Engineer: The target is a winged helix-turn-helix transcriptional regulator from Pseudomonadota.

Target sequence: MSDSKICEYLDDIRTINVFDQQCAGHMLINHIADKWTLLVIFSLCQGVKRHSQIMAQIQGISPKMLTQTLRKLEAAGLVSREAFAEVPPRVEYRLTEIGESLASPLASLCSWAEDNYSTIKAMWDSHVPAENVA

Starting nanobody, numbered sequentially: QVQLVESGGGLVQAEGSLRLSCLVSGDIFRYASMGWYRQAPGKQREFVARIFILGGTEYADSVRGRFTISKDNSKKTLYLQMGSLQPEDTAVYYCRLISTKVYWGQGTQVTVSS

Predicted starting complex, target first:
Amino acid sequence: MSDSKICEYLDDIRTINVFDQQCAGHMLINHIADKWTLLVIFSLCQGVKRHSQIMAQIQGISPKMLTQTLRKLEAAGLVSREAFAEVPPRVEYRLTEIGESLASPLASLCSWAEDNYSTIKAMWDSHVPAENVA
Amino acid sequence: QVQLVESGGGLVQAEGSLRLSCLVSGDIFRYASMGWYRQAPGKQREFVARIFILGGTEYADSVRGRFTISKDNSKKTLYLQMGSLQPEDTAVYYCRLISTKVYWGQGTQVTVSS
């Protein structure tokens, strides 16, 4: 049984093998597991936007990086691009239906981060002095 | 199980108003893309309005300025405020929600008499 067949075979028990490069979960991580990709997805969770609107929202992204990220997301089927015949041409980006379905669990992850950040920050800033261990 | 239950439809005279509601069961409401679609007799289902996951809105040209989509997270309810109704707005209106899956309600009838 091939590695991709292993993922399909285990669907009934909801087993996900993200370490198998042919598994859908691994391929997804490869496409979206970087800062710029996630930020672009979240920017489009607010609605349809042009390149300049996305860039203005994401501090530190270069125009080249944003263009590359949008191309990657479009190639992955998560973002669609529409060009309008104007002078100069107007181009709009939106999440596809499958892109919106991915953004939903990602938004929940961000909600978790917001709910837990002060607790996690306090733990990271907490230093257990050596005298307390002794 | 997620269920979408539309209500608020009915018979209304032209130029009248209605507010449709879509109650969502389950904990998927807050971070879901939601919208309204409608289907008139003999026609394909068409887009009416949507609210994106983070709150932006989009409207079909035929309803822009007359309809307003909104949601109330505490009540897990999506609304469509419909004003200046015309006979052409007569249709079954469907609520749609996108989370990890796409969900549809069973629809509510809106009939606008001339």

Analyst: All structures and binding outcomes here are computed from modelled interfaces, not measured.

Engineer: Could Ile53Met with Gly56Tyr cost the binder some of its grip on the target?

Analyst: Yes, the predicted grip loosens sharply, so the starting design remains the current lead. In its CDR2 loop, Ile53 rests against target Cys45, Ala103 and Ser104, while the backbones of Ile53 and Gly56 hydrogen-bond to target Cys45 and Gln46, respectively. The new side chains may disturb that close fit, but the variant has no reliable pose to inspect.

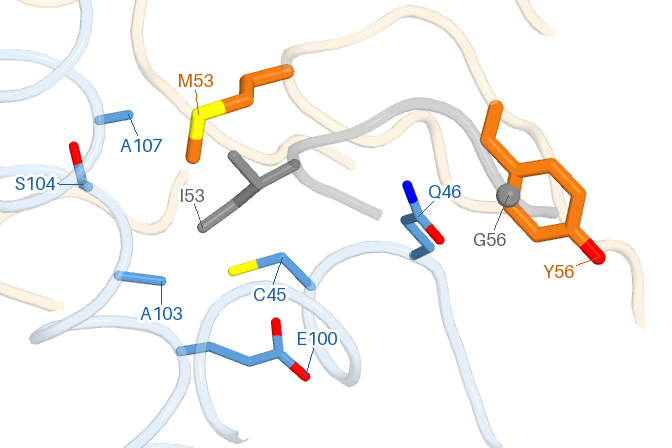
Ile53Met and Gly56Tyr near target Cys45 and Gln46, with old side chains gray, new ones orange and target residues blue. Each close-up shows one of several predicted models, with close polar atoms joined by dashes; the text counts only contacts that most of the models share.

Engineer: Would you expect Ile53Phe with Leu54Asn to destabilise the complex?

Analyst: Yes, it is predicted to be much less stable. Binder Leu54 lies against target Cys45 and Gln46. Asparagine offers less nonpolar surface there, and phenylalanine may crowd the neighbouring site, though the new contacts are uncertain.

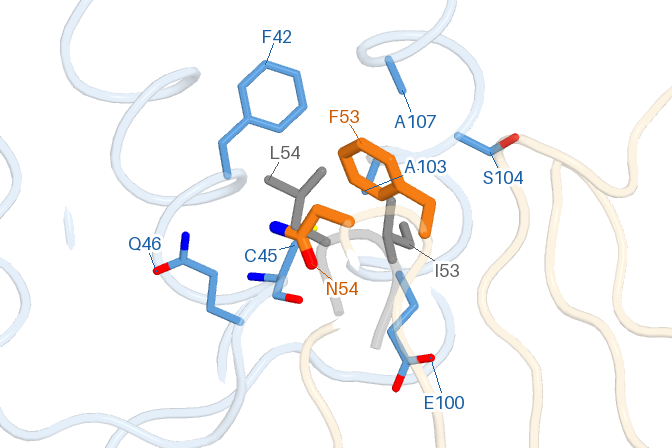
Ile53Phe and Leu54Asn beside target Cys45, Gln46 and Ala103.

Engineer: Is Leu54Phe with Ile98Trp a gain, a loss or neutral for binding?

Analyst: A predicted loss. Ile98, in the binder's CDR3, meets target Glu100 and Ser101 on a helix. Tryptophan may be too large there, but the variant cannot be placed confidently, and its effect is inseparable from that of the ring replacing Leu54.

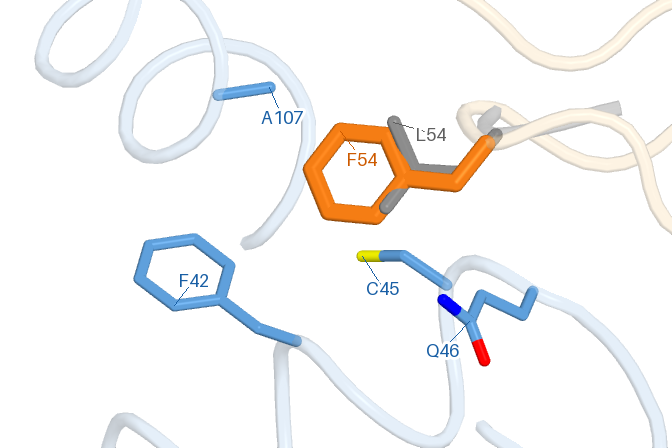
Leu54Phe with target Phe42, Cys45, Gln46 and Ala107.

Engineer: After Tyr31Ser and Leu54Pro, does the nanobody bind more or less avidly?

Analyst: Far less avidly, the prediction suggests. Tyr31 in CDR1 covers target Ala107, Ser108 and Ser111, which serine is too small to span. Proline could also distort the binder backbone where it bonds to target Cys45. Both are inferences, as no dependable pose emerges.

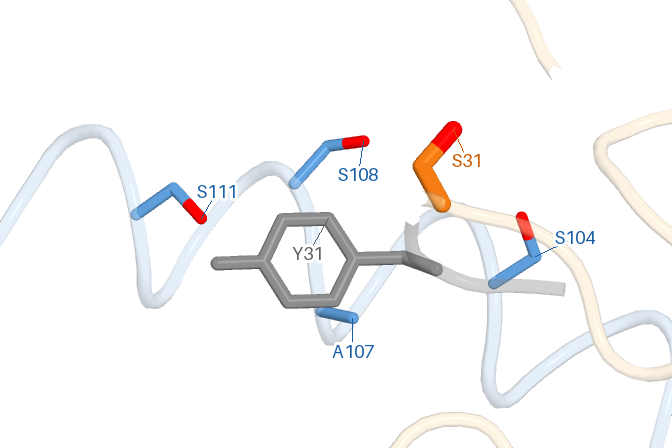
Tyr31Ser facing target Ser104, Ala107, Ser108 and Ser111.

Engineer: True or false: the design with Tyr31Leu and Leu54Ser binds about as well as the current lead.

Analyst: False; its computed binding is far worse, and its placement is unresolved. Leucine keeps binder position 31 hydrophobic but lacks the flat ring, while serine shrinks position 54, so packing may suffer at both sites.

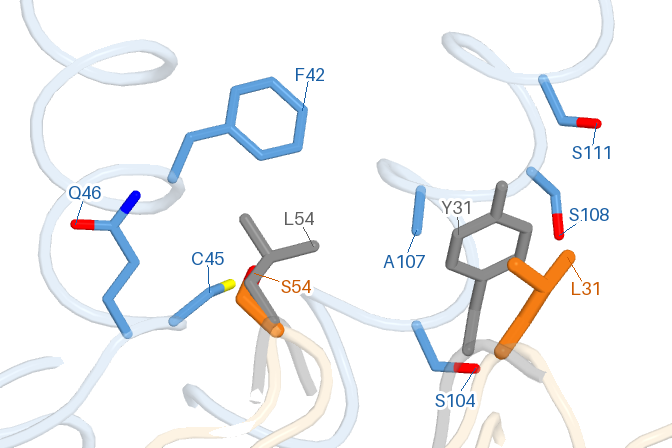
Tyr31Leu and Leu54Ser near target Cys45, Gln46, Ala107 and Ser111.

Engineer: Could Gly55Ala with Gly56Asp weaken the binder's hold?

Analyst: Yes, the modelled hold weakens greatly, leaving no trustworthy pose. Binder Gly55 only grazes target Cys45, but glycine allows backbone angles that other residues resist. The pair may shape the turn that lets binder Gly56 bond to target Gln46.

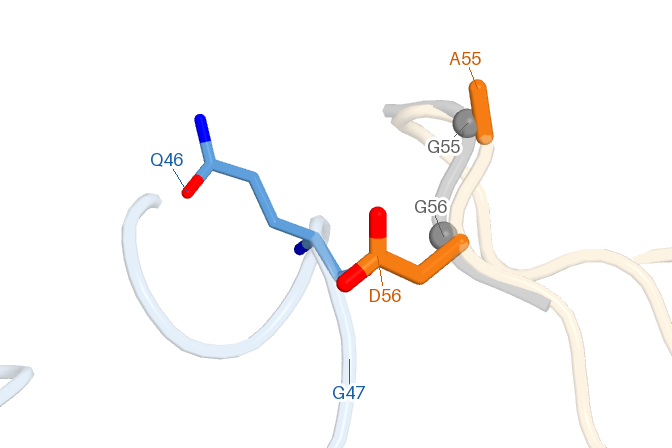
Gly55Ala and Gly56Asp beside target Gln46 and Gly47.

Engineer: Would you expect Phe52Trp with Ile98Leu to make the complex less stable?

Analyst: No, it is predicted to be stabilised, and this becomes the current lead. In CDR2, tryptophan keeps phenylalanine's contacts with target Gln46 and Gly47 and also reaches Arg94 and Glu100, whose side chains offer carbon surface to a broad ring. Binder Leu98 trades target Ser101 for Glu97 while keeping Glu100, and binder Arg30 gains a hydrogen bond to target Ser111. Either substitution could contribute.

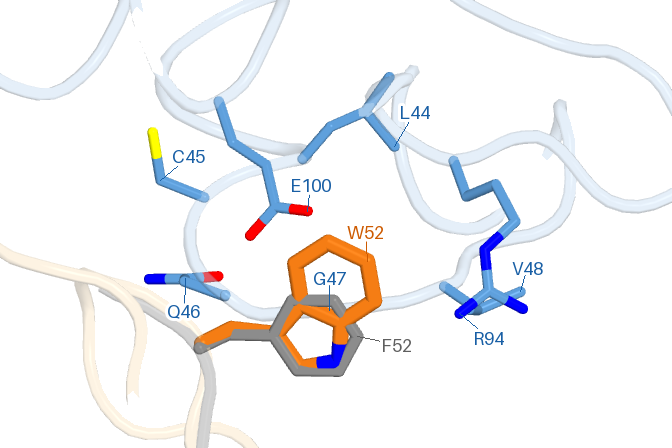
Phe52Trp among target Gln46, Gly47, Arg94 and Glu100.

Engineer: Label Arg30Asp with Leu98Gly as gain, loss or neutral.

Analyst: A large predicted loss, with no clear binding geometry. Aspartate reverses the charge at binder position 30 and may be too short to reach target Ser111. Glycine removes the side chain that lies against target Glu97 and Glu100.

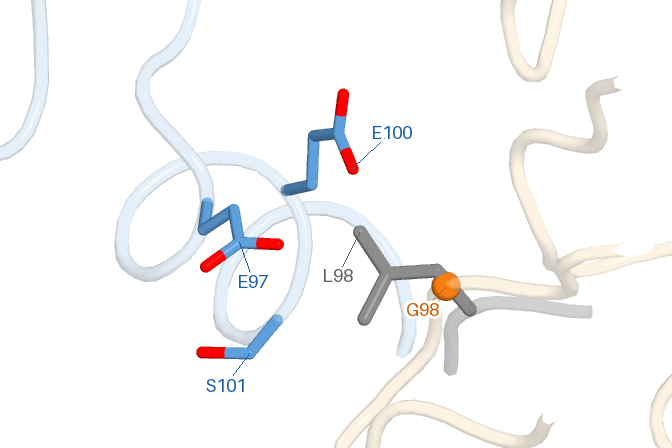
Leu98Gly opposite target Glu97, Glu100 and Ser101.

Engineer: With Gly55Ile and Gly56Ser, is binding more or less avid?

Analyst: Much less avid, by prediction. The new contacts cannot be assigned, but the result again suggests that the binder's turn beside target Cys45 and Gln46 needs at least one of its glycines.

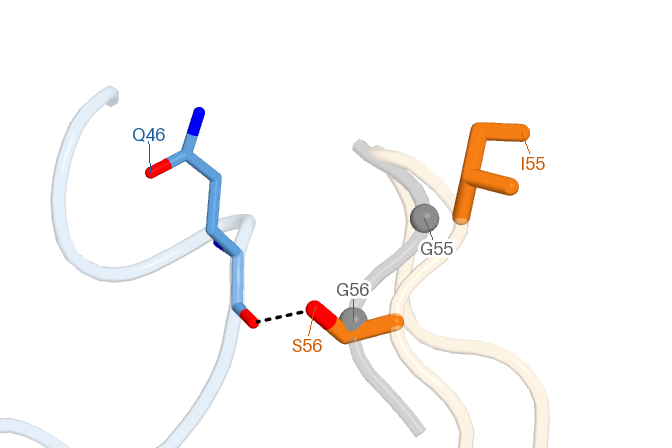
Gly55Ile and Gly56Ser next to target Gln46.

Engineer: Claim: the design with Tyr31Phe and Leu54Tyr and the current lead bind about equally. True or false?

Analyst: False; it is predicted to bind better and becomes the current lead. Binder Phe31 retains the backbone hydrogen bond to target Ser104 and the packing along Ala107, Ser108 and Ser111, so the hydroxyl looks dispensable. Binder Tyr54 keeps leucine's contacts with target Cys45 and Gln46 and adds Phe42 and Ala107. Covering that nonpolar patch plausibly helps, although neither substitution appears alone.

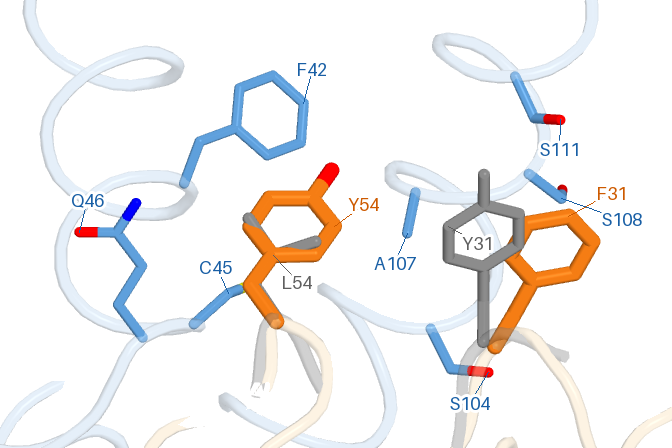
Tyr31Phe and Leu54Tyr with target Phe42, Cys45, Ala107 and Ser111.

Engineer: Could Ile28Val with Arg50Lys cost the binder some grip?

Analyst: No, the predicted grip tightens, making this the current lead. Binder position 28 has no steady target contact before or after. In CDR2, Lys50 forms a salt bridge with target Glu100, which Arg50 makes in the starting design but lacks in the preceding lead. That bridge may explain the gain, though lysine still sits near the like charge of target Arg94.

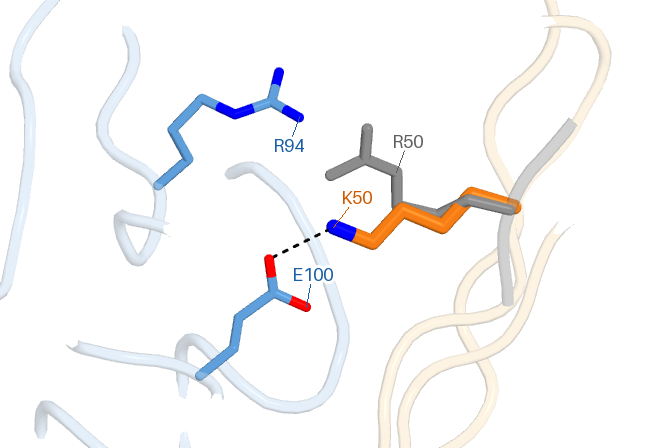
Arg50Lys near target Arg94 and Glu100.

Engineer: Would you expect Ser33His with Leu98Gln to destabilise the complex?

Analyst: Yes, computed stability falls. Ser33 in CDR1 hydrogen-bonds to target Glu100, whereas histidine only leans against Glu100 and Cys45. Binder Gln98 loses leucine's contact with target Glu97, and target Ala107 now meets binder Ile53 instead of Tyr54. The new packing apparently does not repay those losses.

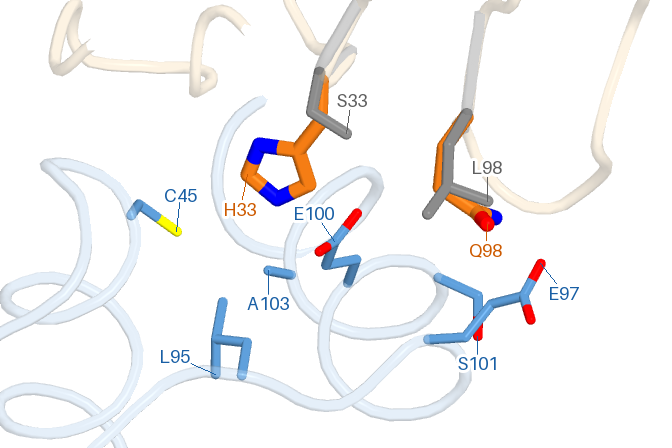
Ser33His and Leu98Gln around target Cys45, Glu97 and Glu100.

Engineer: Gain, loss or neutral for Trp52Leu with Leu98Ile?

Analyst: A loss in predicted binding. Binder Leu52 touches target Cys45 and Glu100 but gives up Gln46, Gly47, Val48 and Arg94, while binder Ile98 shifts from target Glu97 back to Ser101. Binder Ile53 also loses its backbone bond and packing with target Cys45, and binder Tyr54 leaves target Ala107. Tryptophan may therefore help seat the whole loop.

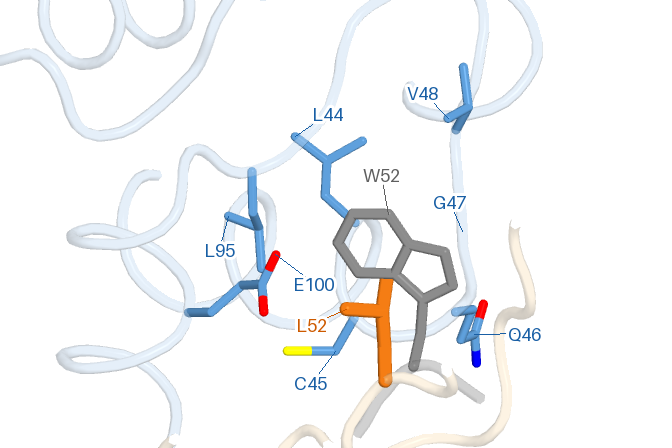
Trp52Leu among target Cys45, Gln46, Gly47, Val48 and Glu100.

Engineer: After Phe31Leu and Ile53Thr, does the nanobody bind more or less avidly?

Analyst: Far less avidly, as modelled. Both backbone hydrogen bonds survive, but binder Leu31 no longer reaches target Ser111, and the smaller, more polar Thr53 loses target Ala103. Those bonds seem insufficient without the surrounding side-chain packing.

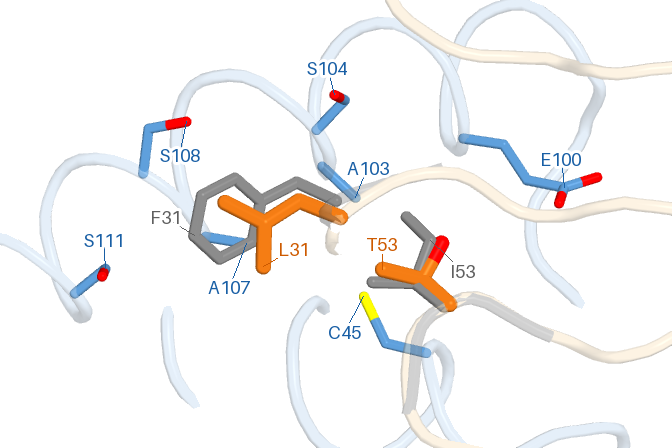
Phe31Leu and Ile53Thr beside target Cys45, Ala103, Ser104 and Ser111.

Engineer: True or false: Trp52Arg with Gly55Ala leaves binding about equal to the current lead's.

Analyst: False; expected binding is far worse. Arginine replaces the binder's broad ring with a positive charge that could repel target Arg94, and alanine may strain the turn. Without a credible pose, both explanations are tentative.

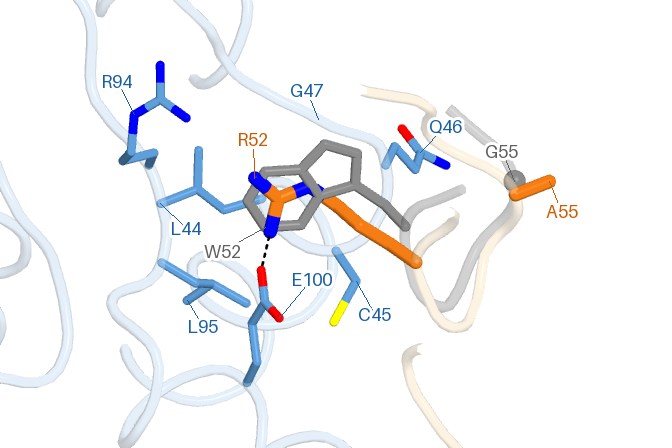
Trp52Arg and Gly55Ala near target Cys45, Gln46, Arg94 and Glu100.

Engineer: Could Arg96Val with Ser99Gln loosen the binder's grip?

Analyst: Yes, the computed grip loosens greatly. In CDR3, valine removes Arg96's salt bridge to target Glu97 and makes no lasting contact. Binder Gln99 settles against target Ser104, which serine only brushes, but binder Thr100 loses target Pro105. The missing charge pair is a plausible cause, though it is not isolated.

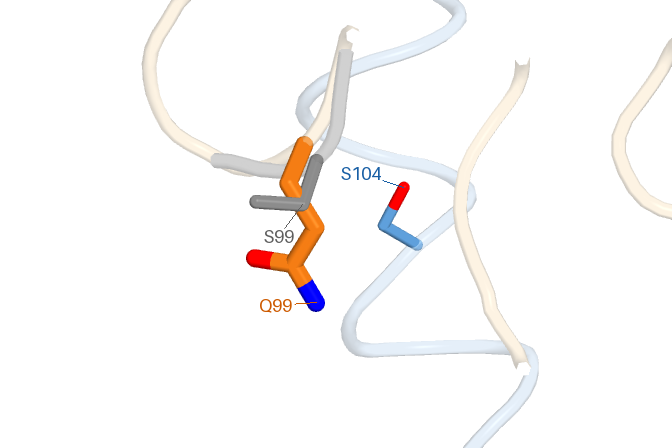
Ser99Gln next to target Ser104.

Engineer: Would you expect Trp52Tyr with Tyr54Leu to destabilise the complex?

Analyst: Yes, it is predicted to be less stable. Binder Tyr52 hydrogen-bonds to target Arg94 but loses tryptophan's packing against Arg94 and Val48. Binder Leu54 keeps target Cys45 and Gln46 but gives up Phe42 and Ala107. The lost surface appears to outweigh the new bond.

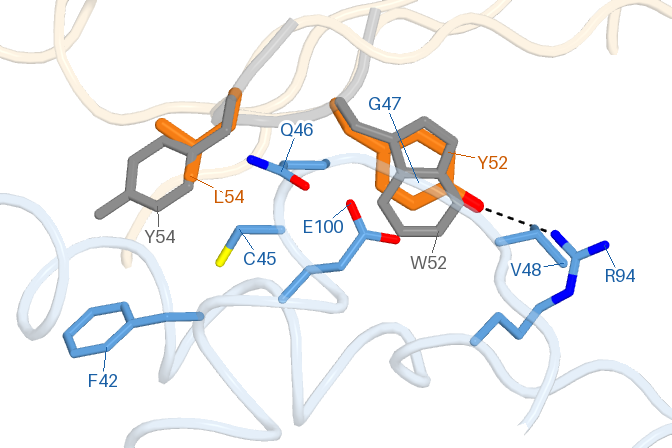
Trp52Tyr and Tyr54Leu with target Phe42, Cys45, Val48 and Arg94.

Engineer: Which design is best overall?

Analyst: The one carrying Ile28Val, Tyr31Phe, Arg50Lys, Phe52Trp, Leu54Tyr and Ile98Leu. It is predicted to bind far better than the start, with moderate confidence in its interface.

Final sequence: QVQLVESGGGLVQAEGSLRLSCLVSGDVFRFASMGWYRQAPGKQREFVAKIWIYGGTEYADSVRGRFTISKDNSKKTLYLQMGSLQPEDTAVYYCRLLSTKVYWGQGTQVTVSS

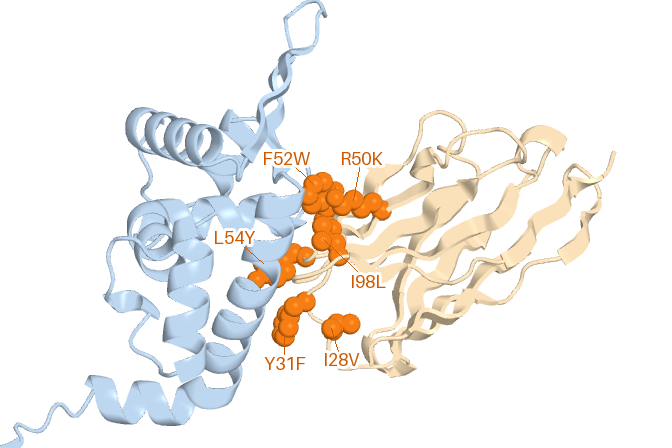
The final complex, with the target pale blue, the binder pale orange and side chains that differ from the start as orange spheres.

Engineer: What does this target want from a binder?

Analyst: The predictions favor broad aromatic surfaces around a closely fitted CDR2 backbone, which hydrogen-bonds to target Cys45 and Gln46. Binder Trp52 spans target Gln46 to Val48, Arg94 and Glu100, binder Tyr54 covers target Phe42 and Ala107, and binder Phe31 lies along the target helix from Ser104 to Ser111. Medium-sized hydrophobic side chains suit binder Ile53 and Leu98, with glycines at 55 and 56.

They also favor positive charges facing the target's glutamates, with binder Lys50 opposite Glu100 and binder Arg96 opposite Glu97. Binder Ser33 and Arg30 add hydrogen bonds to target Glu100 and Ser111, respectively.

Because the substitutions come in pairs, each preference is an inference. Still, the predictions argue against replacing the binder's turn glycines, shrinking its aromatic side chains, reshaping Ile53, making position 98 tiny, polar or very bulky, or removing the partners of those glutamates.